# Designing a Helical Binder for a PTS IIB Subunit

The target is the PTS sugar transporter subunit IIB from Bacillota, part of a bacterial system that imports sugars and phosphorylates them.

Target sequence: MKTILVACGAGVASSVLINNALQELLRRNKLEAKVISCRISQIDRYLPTADMVITTAALQGSCSKPVVQGTALVTGIGAEKLERHILQLVQGDEMPL

Starting binder sequence: DIRILKTIKNILILILDFFGENEDLRNLLNLTDKYIEKGISSKEVFEDLFKRIEKALNKIKKSTPDPEQVEAYKELLREARREARNA

The predicted pose of the binder on its target:
């Protein structure tokens, strides 16, 4: 079971929207994942326990885990490509080292 | 189409969550909520909202350490505007 870290701005509303969309995507595909929400500034704190990151920020630099831009989950624009990418990461066997 | 208003609402939520409270954007969110509640949707309403959100983003760009995020939201807004014209 994969752990997904959802990193949003300081507000609660975008976190709720992303979490709701993510849970519905998982349910539709009969998949389970643990979802942890945090602020963008807290990503490093939770990263060791996460298998992937969904964020709303334009992050720079490298991350040791896959990072996905989650804005399409909120807006619906381009959501199909994003949803496929998320499902691939949730269902992926192993990440290359 | 009411879906466009919901998309606009969600874009405003994203912007406010990232950049923090902004009186202009909060007022636009409240206005968008009123349009949704009353079932008011028209091409003129969408264009007005898009223009006012973009204007607010341009003001934020002048004072933010994250101008790249402003451009990312402006691009998202342009995609939503394109969707509204095709609806």
């Amino acid at each position: 079971m994969k752990t997904i870290l959802v990193a949003c701005g300081a507000g609660v509303a975008s976190s709720v929207l992303i979490n709701n969309a993510l849970q519905e995507l998982l349910r539709r595909n009969k998949l389970e994942a643990k979802v942890i929400s945090c602020r963008i500034s807290q990503i490093d704190r939770y990263l060791p326990t996460a298998d992937m990151v969904i964020t709303t920020a334009a992050l720079q630099g490298s991350c040791s885990k896959p990072v996905v831009q989650g804005t399409a989950l909120v807006t619906g624009i381009g959501a199909e490509k994003l949803e496929r990418h998320i499902l691939q990461l949730v269902q992926g066997d192993e990440m290359p080292l | 189409d009411i879906r466009i208003l919901k998309t606009i609402k969600n874009i405003l939520i994203l912007i406010l969550d990232f950049f923090g409270e902004n009186e202009d954007l909060r007022n636009l969110l409240n206005l968008t909520d009123k349009y949704i509640e009353k079932g008011i949707s028209s091409k003129e309403v969408f264009e007005d909202l898009f223009k006012r959100i973009e204007k607010a983003l341009n003001k934020i760009k002048k004072s933010t350490p994250d101008p790249e995020q402003v451009e990312a939201y402006k691009e998202l807004l342009r995609e939503a505007r394109r969707e509204a014209r095709n609806a």

The starting design is a small helical protein that meets the target with helices 1 and 4. On helix 1, the binder's D17 reaches the target loop at A10 and G11 and the start of the helix that follows, at S14. Nearby, I13 rests on A13 and L17, L14 on T56, T71 and V74, and F18 on I40. The side chains of T7 and N10 hydrogen-bond to the backbone of T75 and V74. On helix 4, Q69 hydrogen-bonds to the backbone of T56 and A58, while L76 and E79 cover T75 and I77.

Structures and outcomes alike are computed: a prediction model's view of the interface, not a laboratory assay, decides each result.

## 1. Position 76, helix 4

Rate L76->V: helps, hurts, or neutral? In the starting design, L76 lies against the target's T75.

Result: Helps, by prediction, and V76 is carried forward. The new side chain makes only light contact with T71 and T75, and E79 no longer rests on I77. The contacts shrink, so they do not explain the gain; perhaps a smaller apolar side chain is simply enough here.

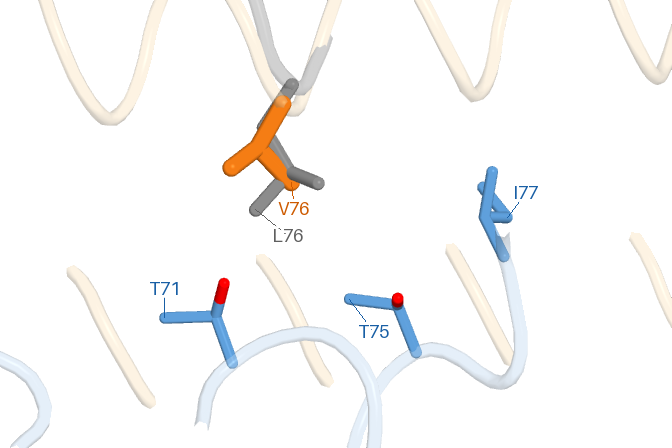
The L76->V replacement near the target's T71, T75 and I77, with the old side chain gray, the new one orange and the target's residues blue. Here and below, any dashes link polar atoms that lie close in one sampled model; the description keeps to bonds found in a majority of the models.

## 2. Positions 17 and 68, helices 1 and 4

True or false: relative to the best design so far, D17->S with E68->Y would favor binding to the target. D17 hydrogen-bonds through its side chain to S14 and to the backbone of A13 and S14, and through its own backbone to G11. E68 hydrogen-bonds to the target's Q60.

Result: False; the pair is predicted to disfavor binding by a wide margin, and neither is kept. The model no longer settles on a placement for the binder, so no new contacts can be read. Losing the negative charge of D17 may matter, but this round cannot separate the two replacements.

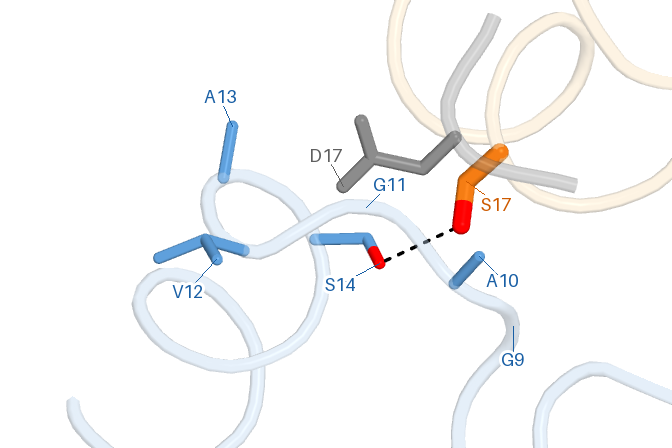
The D17->S replacement near the target's G9, A10, G11, V12, A13 and S14.

## 3. Position 7, helix 1

Does T7->A strengthen how the binder holds onto the target? T7 hydrogen-bonds through its side chain to the backbone of T75 and also touches I77.

Result: No, predicted binding stays roughly where it was, and T7 remains. A7 still lies against T75 and I77 but has no hydroxyl to make the hydrogen bond. That bond seems to contribute little in this version of the design.

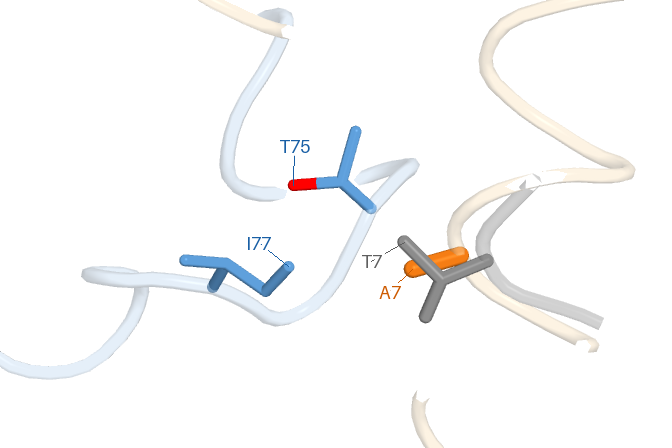
The T7->A replacement near the target's T75 and I77.

## 4. Position 69, helix 4

Consider Q69->N. Does it raise, lower, or preserve binding to the target? Q69 hydrogen-bonds through its side chain to the backbone of T56 and A58, and lies against A57 and A58.

Result: Raises it, in the model's estimate, and N69 is carried forward. The shorter amide keeps the hydrogen bond to the backbone of A58. The binder's Y73 now supplies one to the backbone of T56 and also touches T71. The smaller side chain may leave room for Y73 to take part.

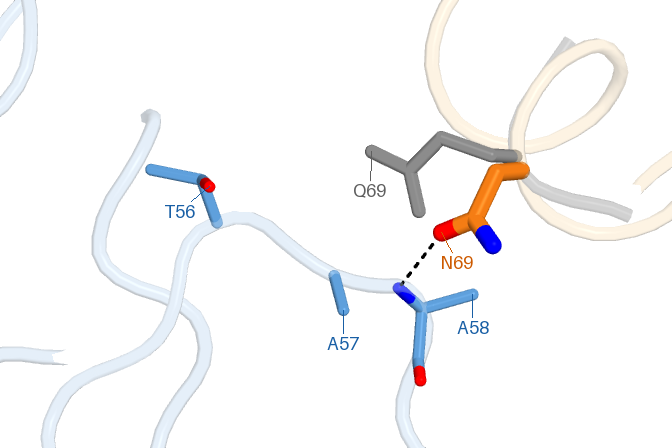
The Q69->N replacement near the target's T56, A57 and A58.

## 5. Positions 11 and 68, helices 1 and 4

Indicate whether I11->V with E68->A raises, lowers, or preserves binding to the target. I11 sits at the margin near T75. E68, in this version of the design, only grazes A58 and Q60.

Result: Raises it, according to the prediction, and both replacements are carried forward. V11 and A68 stay in the same light contact with the same target residues. The contacts therefore do not explain the gain, and neither replacement can claim it alone.

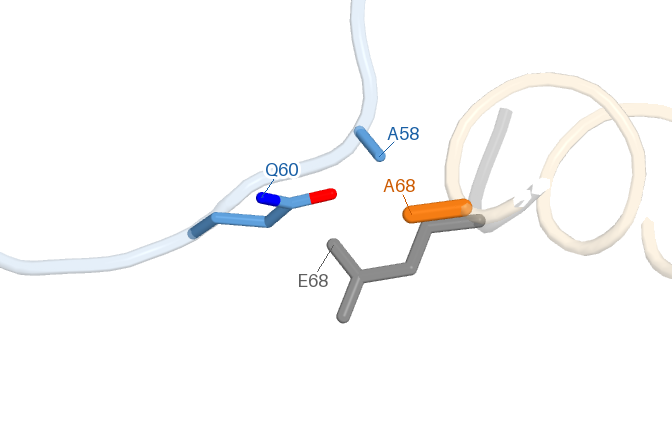
The E68->A replacement near the target's A58 and Q60.

## 6. Positions 22 and 74, away from the target

Rate N22->H with K74->M: helps, hurts, or neutral? N22 is in a loop and K74 is on helix 4, and neither has a lasting contact with the target.

Result: Neutral, as modelled, and neither is kept. H22 and M74 do not reach the target either, which fits the lack of change.

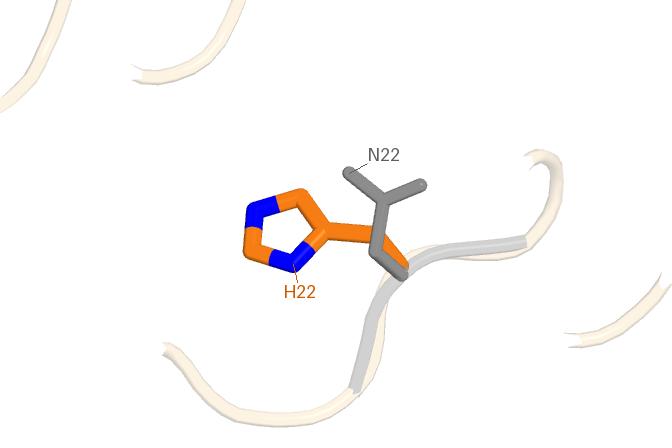
The N22->H replacement, with no target residue close enough to be drawn.

## 7. Positions 7 and 18, helix 1

True or false: relative to the best design so far, T7->A with F18->Y would favor binding to the target. T7 lightly touches T75 and I77, while F18 lies against I40, T56 and A57.

Result: False; the pair is expected to disfavor binding, and both original residues stay. A7 rests on T75 and I77, and Y18 keeps I40 and A57 but not T56. Tyrosine's added hydroxyl may suit this largely apolar spot less well, though the pair does not show which replacement is responsible.

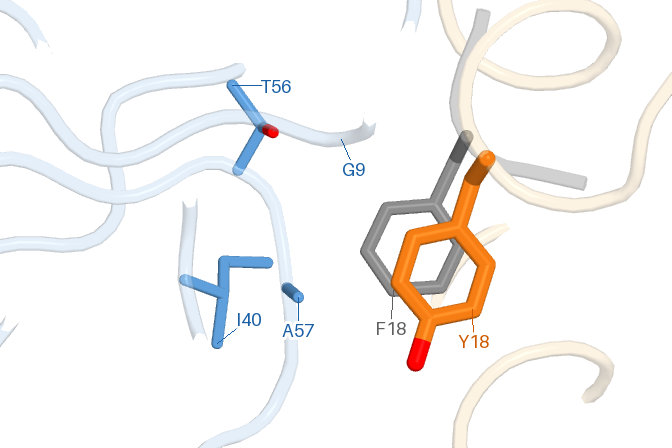
The F18->Y replacement near the target's G9, I40, T56 and A57.

## 8. Position 72, helix 4

Does A72->L strengthen how the binder holds onto the target? A72 is a small side chain resting on the target's A58.

Result: Yes, it strengthens predicted binding, and L72 is carried forward. The larger side chain covers A57, A58 and Q69. More apolar surface against two alanines is a likely reason.

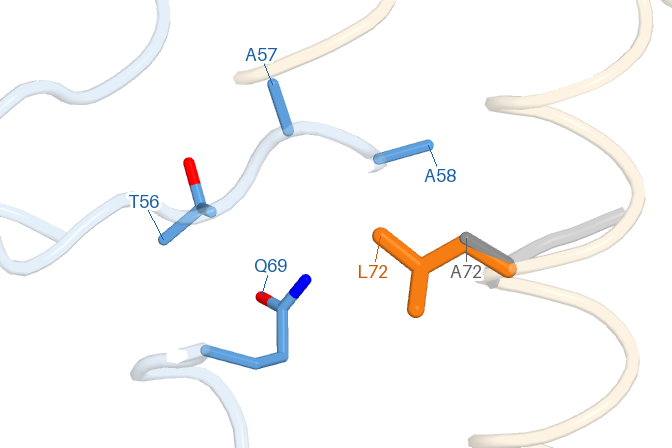
The A72->L replacement near the target's T56, A57, A58 and Q69.

## 9. Positions 17, 68 and 80, helices 1 and 4

Consider D17->L with A68->E and A80->V. Does the set raise, lower, or preserve binding to the target? D17 holds its hydrogen bonds to A10, A13 and S14; A68 grazes A58 and Q60; A80 grazes I77.

Result: Lowers it, and by a large predicted margin, so none is kept. E68 regains a hydrogen bond to Q60 and V80 rests on I77, but L17 touches only S14 and makes none of D17's hydrogen bonds. An apolar side chain cannot replace a charged, hydrogen-bonding one, which probably contributes, although three replacements change together.

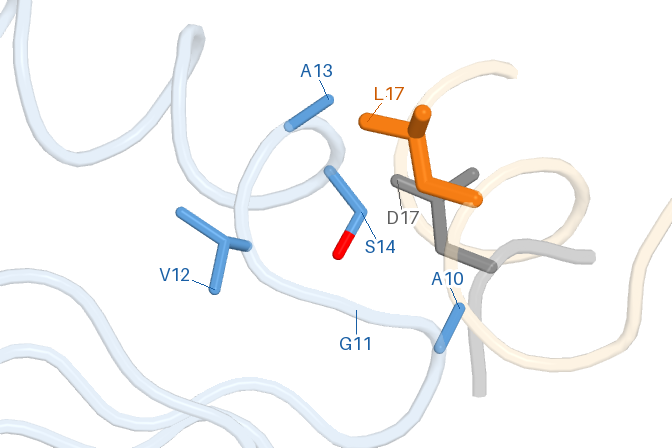
The D17->L replacement near the target's A10, G11, V12, A13 and S14.

## 10. Position 7 again, helix 1

Indicate whether T7->A raises, lowers, or preserves binding to the target. In the present best design, T7 rests on I77.

Result: Lowers it, the model predicts, so T7 stays. A7 still touches I77, but the backbone hydrogen bond between D17 and A10 disappears and F18 no longer reaches T56. The direct contact does not account for the drop. The same replacement is neutral in round 3, so its effect appears to depend on the surrounding design.

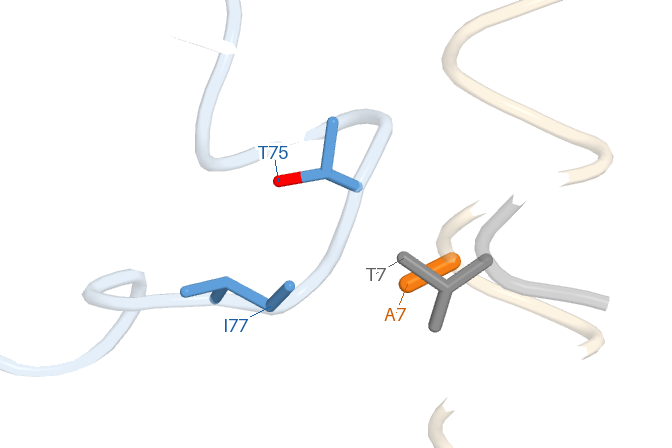
The T7->A replacement near the target's T75 and I77.

## 11. Positions 10, 18 and 51

Rate N10->G with F18->Y and K51->S: helps, hurts, or neutral? N10 hydrogen-bonds through its side chain to the backbone of V74, F18 covers I40, T56 and A57, and K51, on helix 3, has no lasting contact with the target.

Result: Neutral, on the model's reckoning, and none is kept. G10 only skims V74 and T75, Y18 keeps I40 and A57, and S51 remains clear of the target. T7 gains a hydrogen bond to the backbone of T75, which may offset the one lost at position 10.

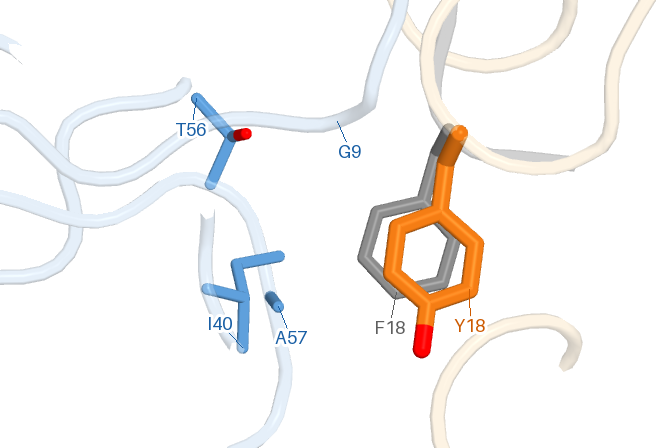
The F18->Y replacement near the target's G9, I40, T56 and A57.

## 12. Position 18, helix 1

True or false: relative to the best design so far, F18->N would favor binding to the target. F18 lies against I40, T56 and A57.

Result: False; it is predicted to disfavor binding, and F18 stays. N18 hydrogen-bonds to T56 but gives up I40 and A57. A small polar side chain is likely a poor substitute for an aromatic ring beside apolar residues.

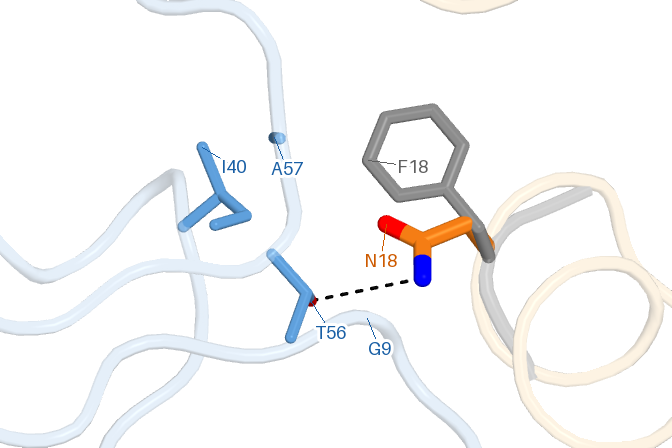
The F18->N replacement near the target's G9, I40, T56 and A57.

## 13. Positions 6, 7 and 10, helix 1

Does K6->R with T7->N and N10->G strengthen how the binder holds onto the target? K6 has no lasting contact, T7 rests on I77, and N10 hydrogen-bonds to the backbone of V74.

Result: Yes, predicted binding gets stronger, and all three are carried forward. R6 comes close to T75, N7 still rests on I77, and G10 makes only slight contact with V74 and T75. I13 now reaches L17 and V74 as well. Removing the side chain at position 10 may allow that, but the credit belongs to the set.

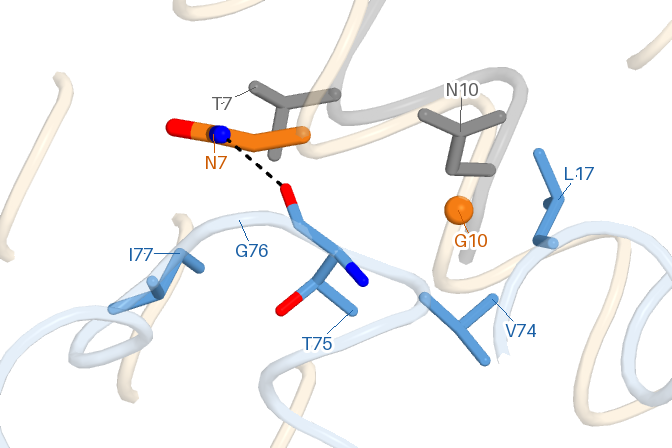
The T7->N and N10->G replacements near the target's L17, V74, T75, G76 and I77.

## 14. Position 10 again, helix 1

Consider G10->N. Does it raise, lower, or preserve binding to the target? G10 has no side chain and only skims V74 and T75.

Result: Lowers it, with a large predicted loss, so G10 stays. N10 recovers its hydrogen bond to the backbone of V74, yet I13 loses A13, L17 and V74. The added bulk may cost more apolar contact than the hydrogen bond returns. This round isolates position 10: with R6 and N7 present, glycine is strongly preferred.

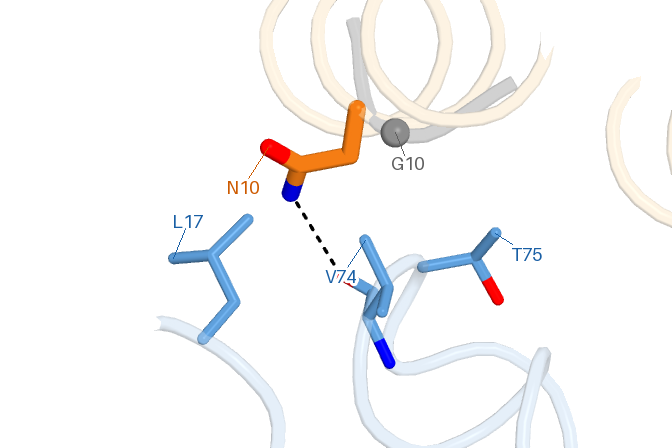
The G10->N replacement near the target's L17, V74 and T75.

## 15. Positions 17 and 72, helices 1 and 4

Indicate whether D17->Q with L72->Y raises, lowers, or preserves binding to the target. D17 has its full set of hydrogen bonds to A10, G11, A13 and S14, and L72 covers A57, A58 and Q69.

Result: Lowers it, far below the best design so far by prediction, and neither is kept. Y72 makes more contacts than L72, including a hydrogen bond to Q69, but Q17 merely touches A13 and S14. Glutamine is polar but uncharged, so the missing charge is a plausible cause, though not an isolated one.

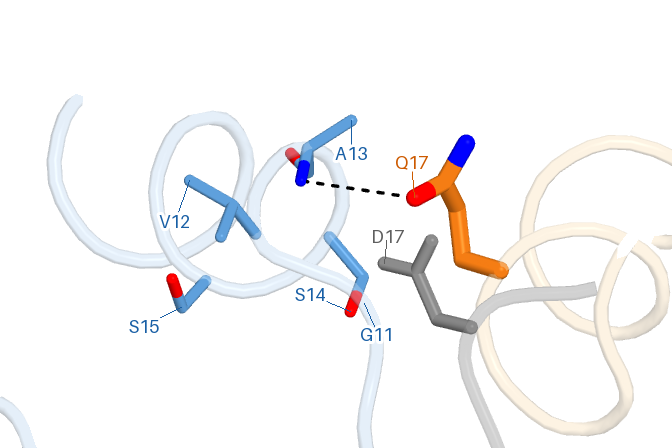
The D17->Q replacement near the target's G11, V12, A13, S14 and S15.

## 16. Positions 1 and 65, in loops

Rate D1->S with P65->D: helps, hurts, or neutral? Both residues sit in loops with no lasting contact with the target.

Result: Helps, in the computed ranking, and both are carried forward. S1 and D65 do not touch the target either, so the contacts offer no explanation.

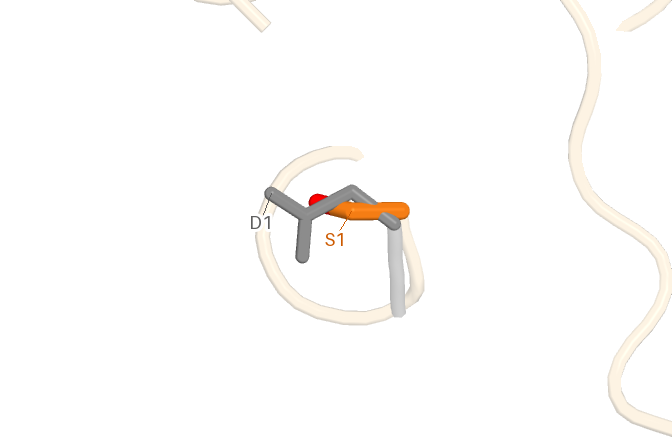
The D1->S replacement, with no target residue close enough to be drawn.

## 17. Positions 14, 17 and 18, helix 1

True or false: relative to the best design so far, L14->A with D17->S and F18->V would favor binding to the target. L14 covers T56, T71 and V74, D17 hydrogen-bonds around A10 to S14, and F18 rests on I40 and A57.

Result: False; the set is predicted to disfavor binding strongly, and none is kept. A14 only grazes S14 and V74, and V18 touches T56 alone. S17 hydrogen-bonds to the backbone of G9 and A10 but not to A13 or S14. Lost apolar bulk and lost charge are both likely contributors, and they cannot be separated.

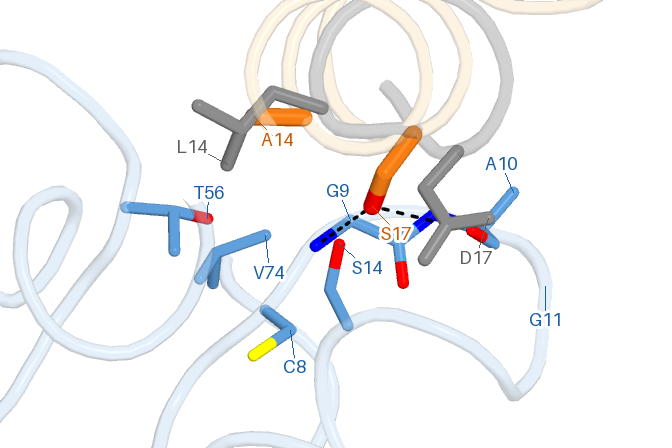
The L14->A and D17->S replacements near the target's C8, G9, A10, G11, S14, T56 and V74.

## 18. Positions 14 and 73, helices 1 and 4

Does L14->M with Y73->Q strengthen how the binder holds onto the target? L14 covers T56, T71 and V74, and the side chain of Y73 hydrogen-bonds to the backbone of T56.

Result: No, predicted binding gets weaker, and neither is kept. M14 keeps T71 and V74 but not T56, and Q73 only skims T56 without the hydrogen bond. Weaker contact with T56 from both positions may be the reason, with the shares unknown.

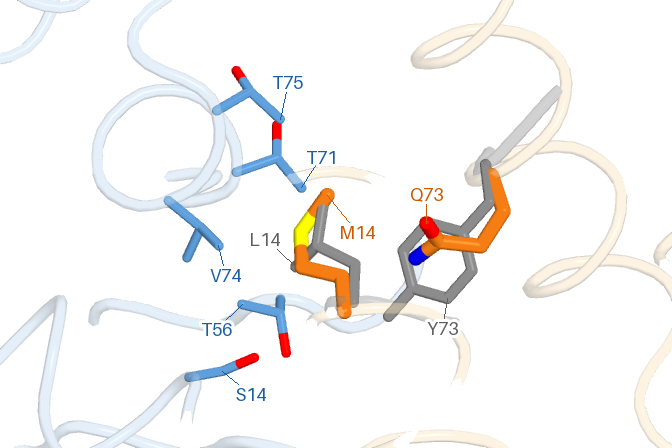
The L14->M and Y73->Q replacements near the target's S14, T56, T71, V74 and T75.

## The final design

The best design overall is the one left by round 16. It carries S1, R6, N7, G10, V11, D65, A68, N69, L72 and V76, and is predicted to be far better than the start.

Final binder sequence: SIRILRNIKGVLILILDFFGENEDLRNLLNLTDKYIEKGISSKEVFEDLFKRIEKALNKIKKSTDDPANVELYKEVLREARREARNA

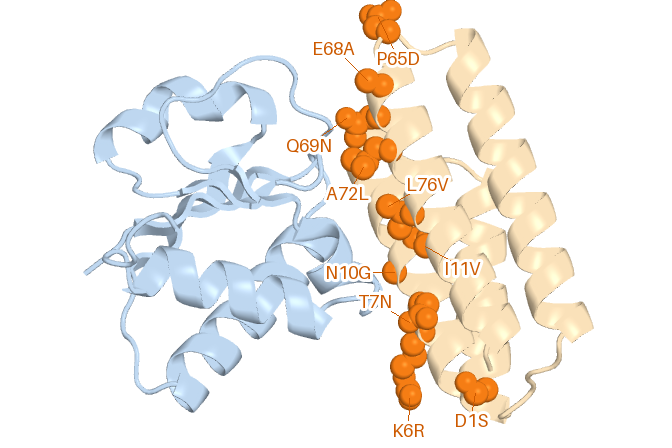
The whole final complex, with the target pale blue, the binder pale orange, and the side chains that differ from the start as orange spheres.

## What this target wants from a binder

The predictions favor an aspartate at position 17, facing the target's A10, G11, A13 and S14. Serine, leucine and glutamine all come with large predicted losses. Each arrives alongside other replacements, so the case is consistent rather than proven.

Around it, they favor apolar side chains: I13 on A13, L17 and V74; L14 on T56, T71 and V74; and F18 on I40 and A57. Asparagine at 18 is worse on its own, while tyrosine is neutral or worse in combinations. Changes at 14 are tested only in company.

On helix 4, a short amide at 69 suits the backbone of A58, leucine at 72 suits A57 and A58, and valine at 76 is enough beside T71. Y73 is worth keeping for its hydrogen bond to the backbone of T56, though that advice rests on a paired test.

Position 10 favors glycine once R6 and N7 are present, so a hydrogen bond gained there does not guarantee a better design. At position 7, asparagine belongs to a successful set, while alanine ranges from neutral to worse. What to avoid is losing the charge at 17, putting a small polar side chain at 18, or adding bulk at 10. Replacements far from the target can still shift the prediction for reasons the contacts do not reveal.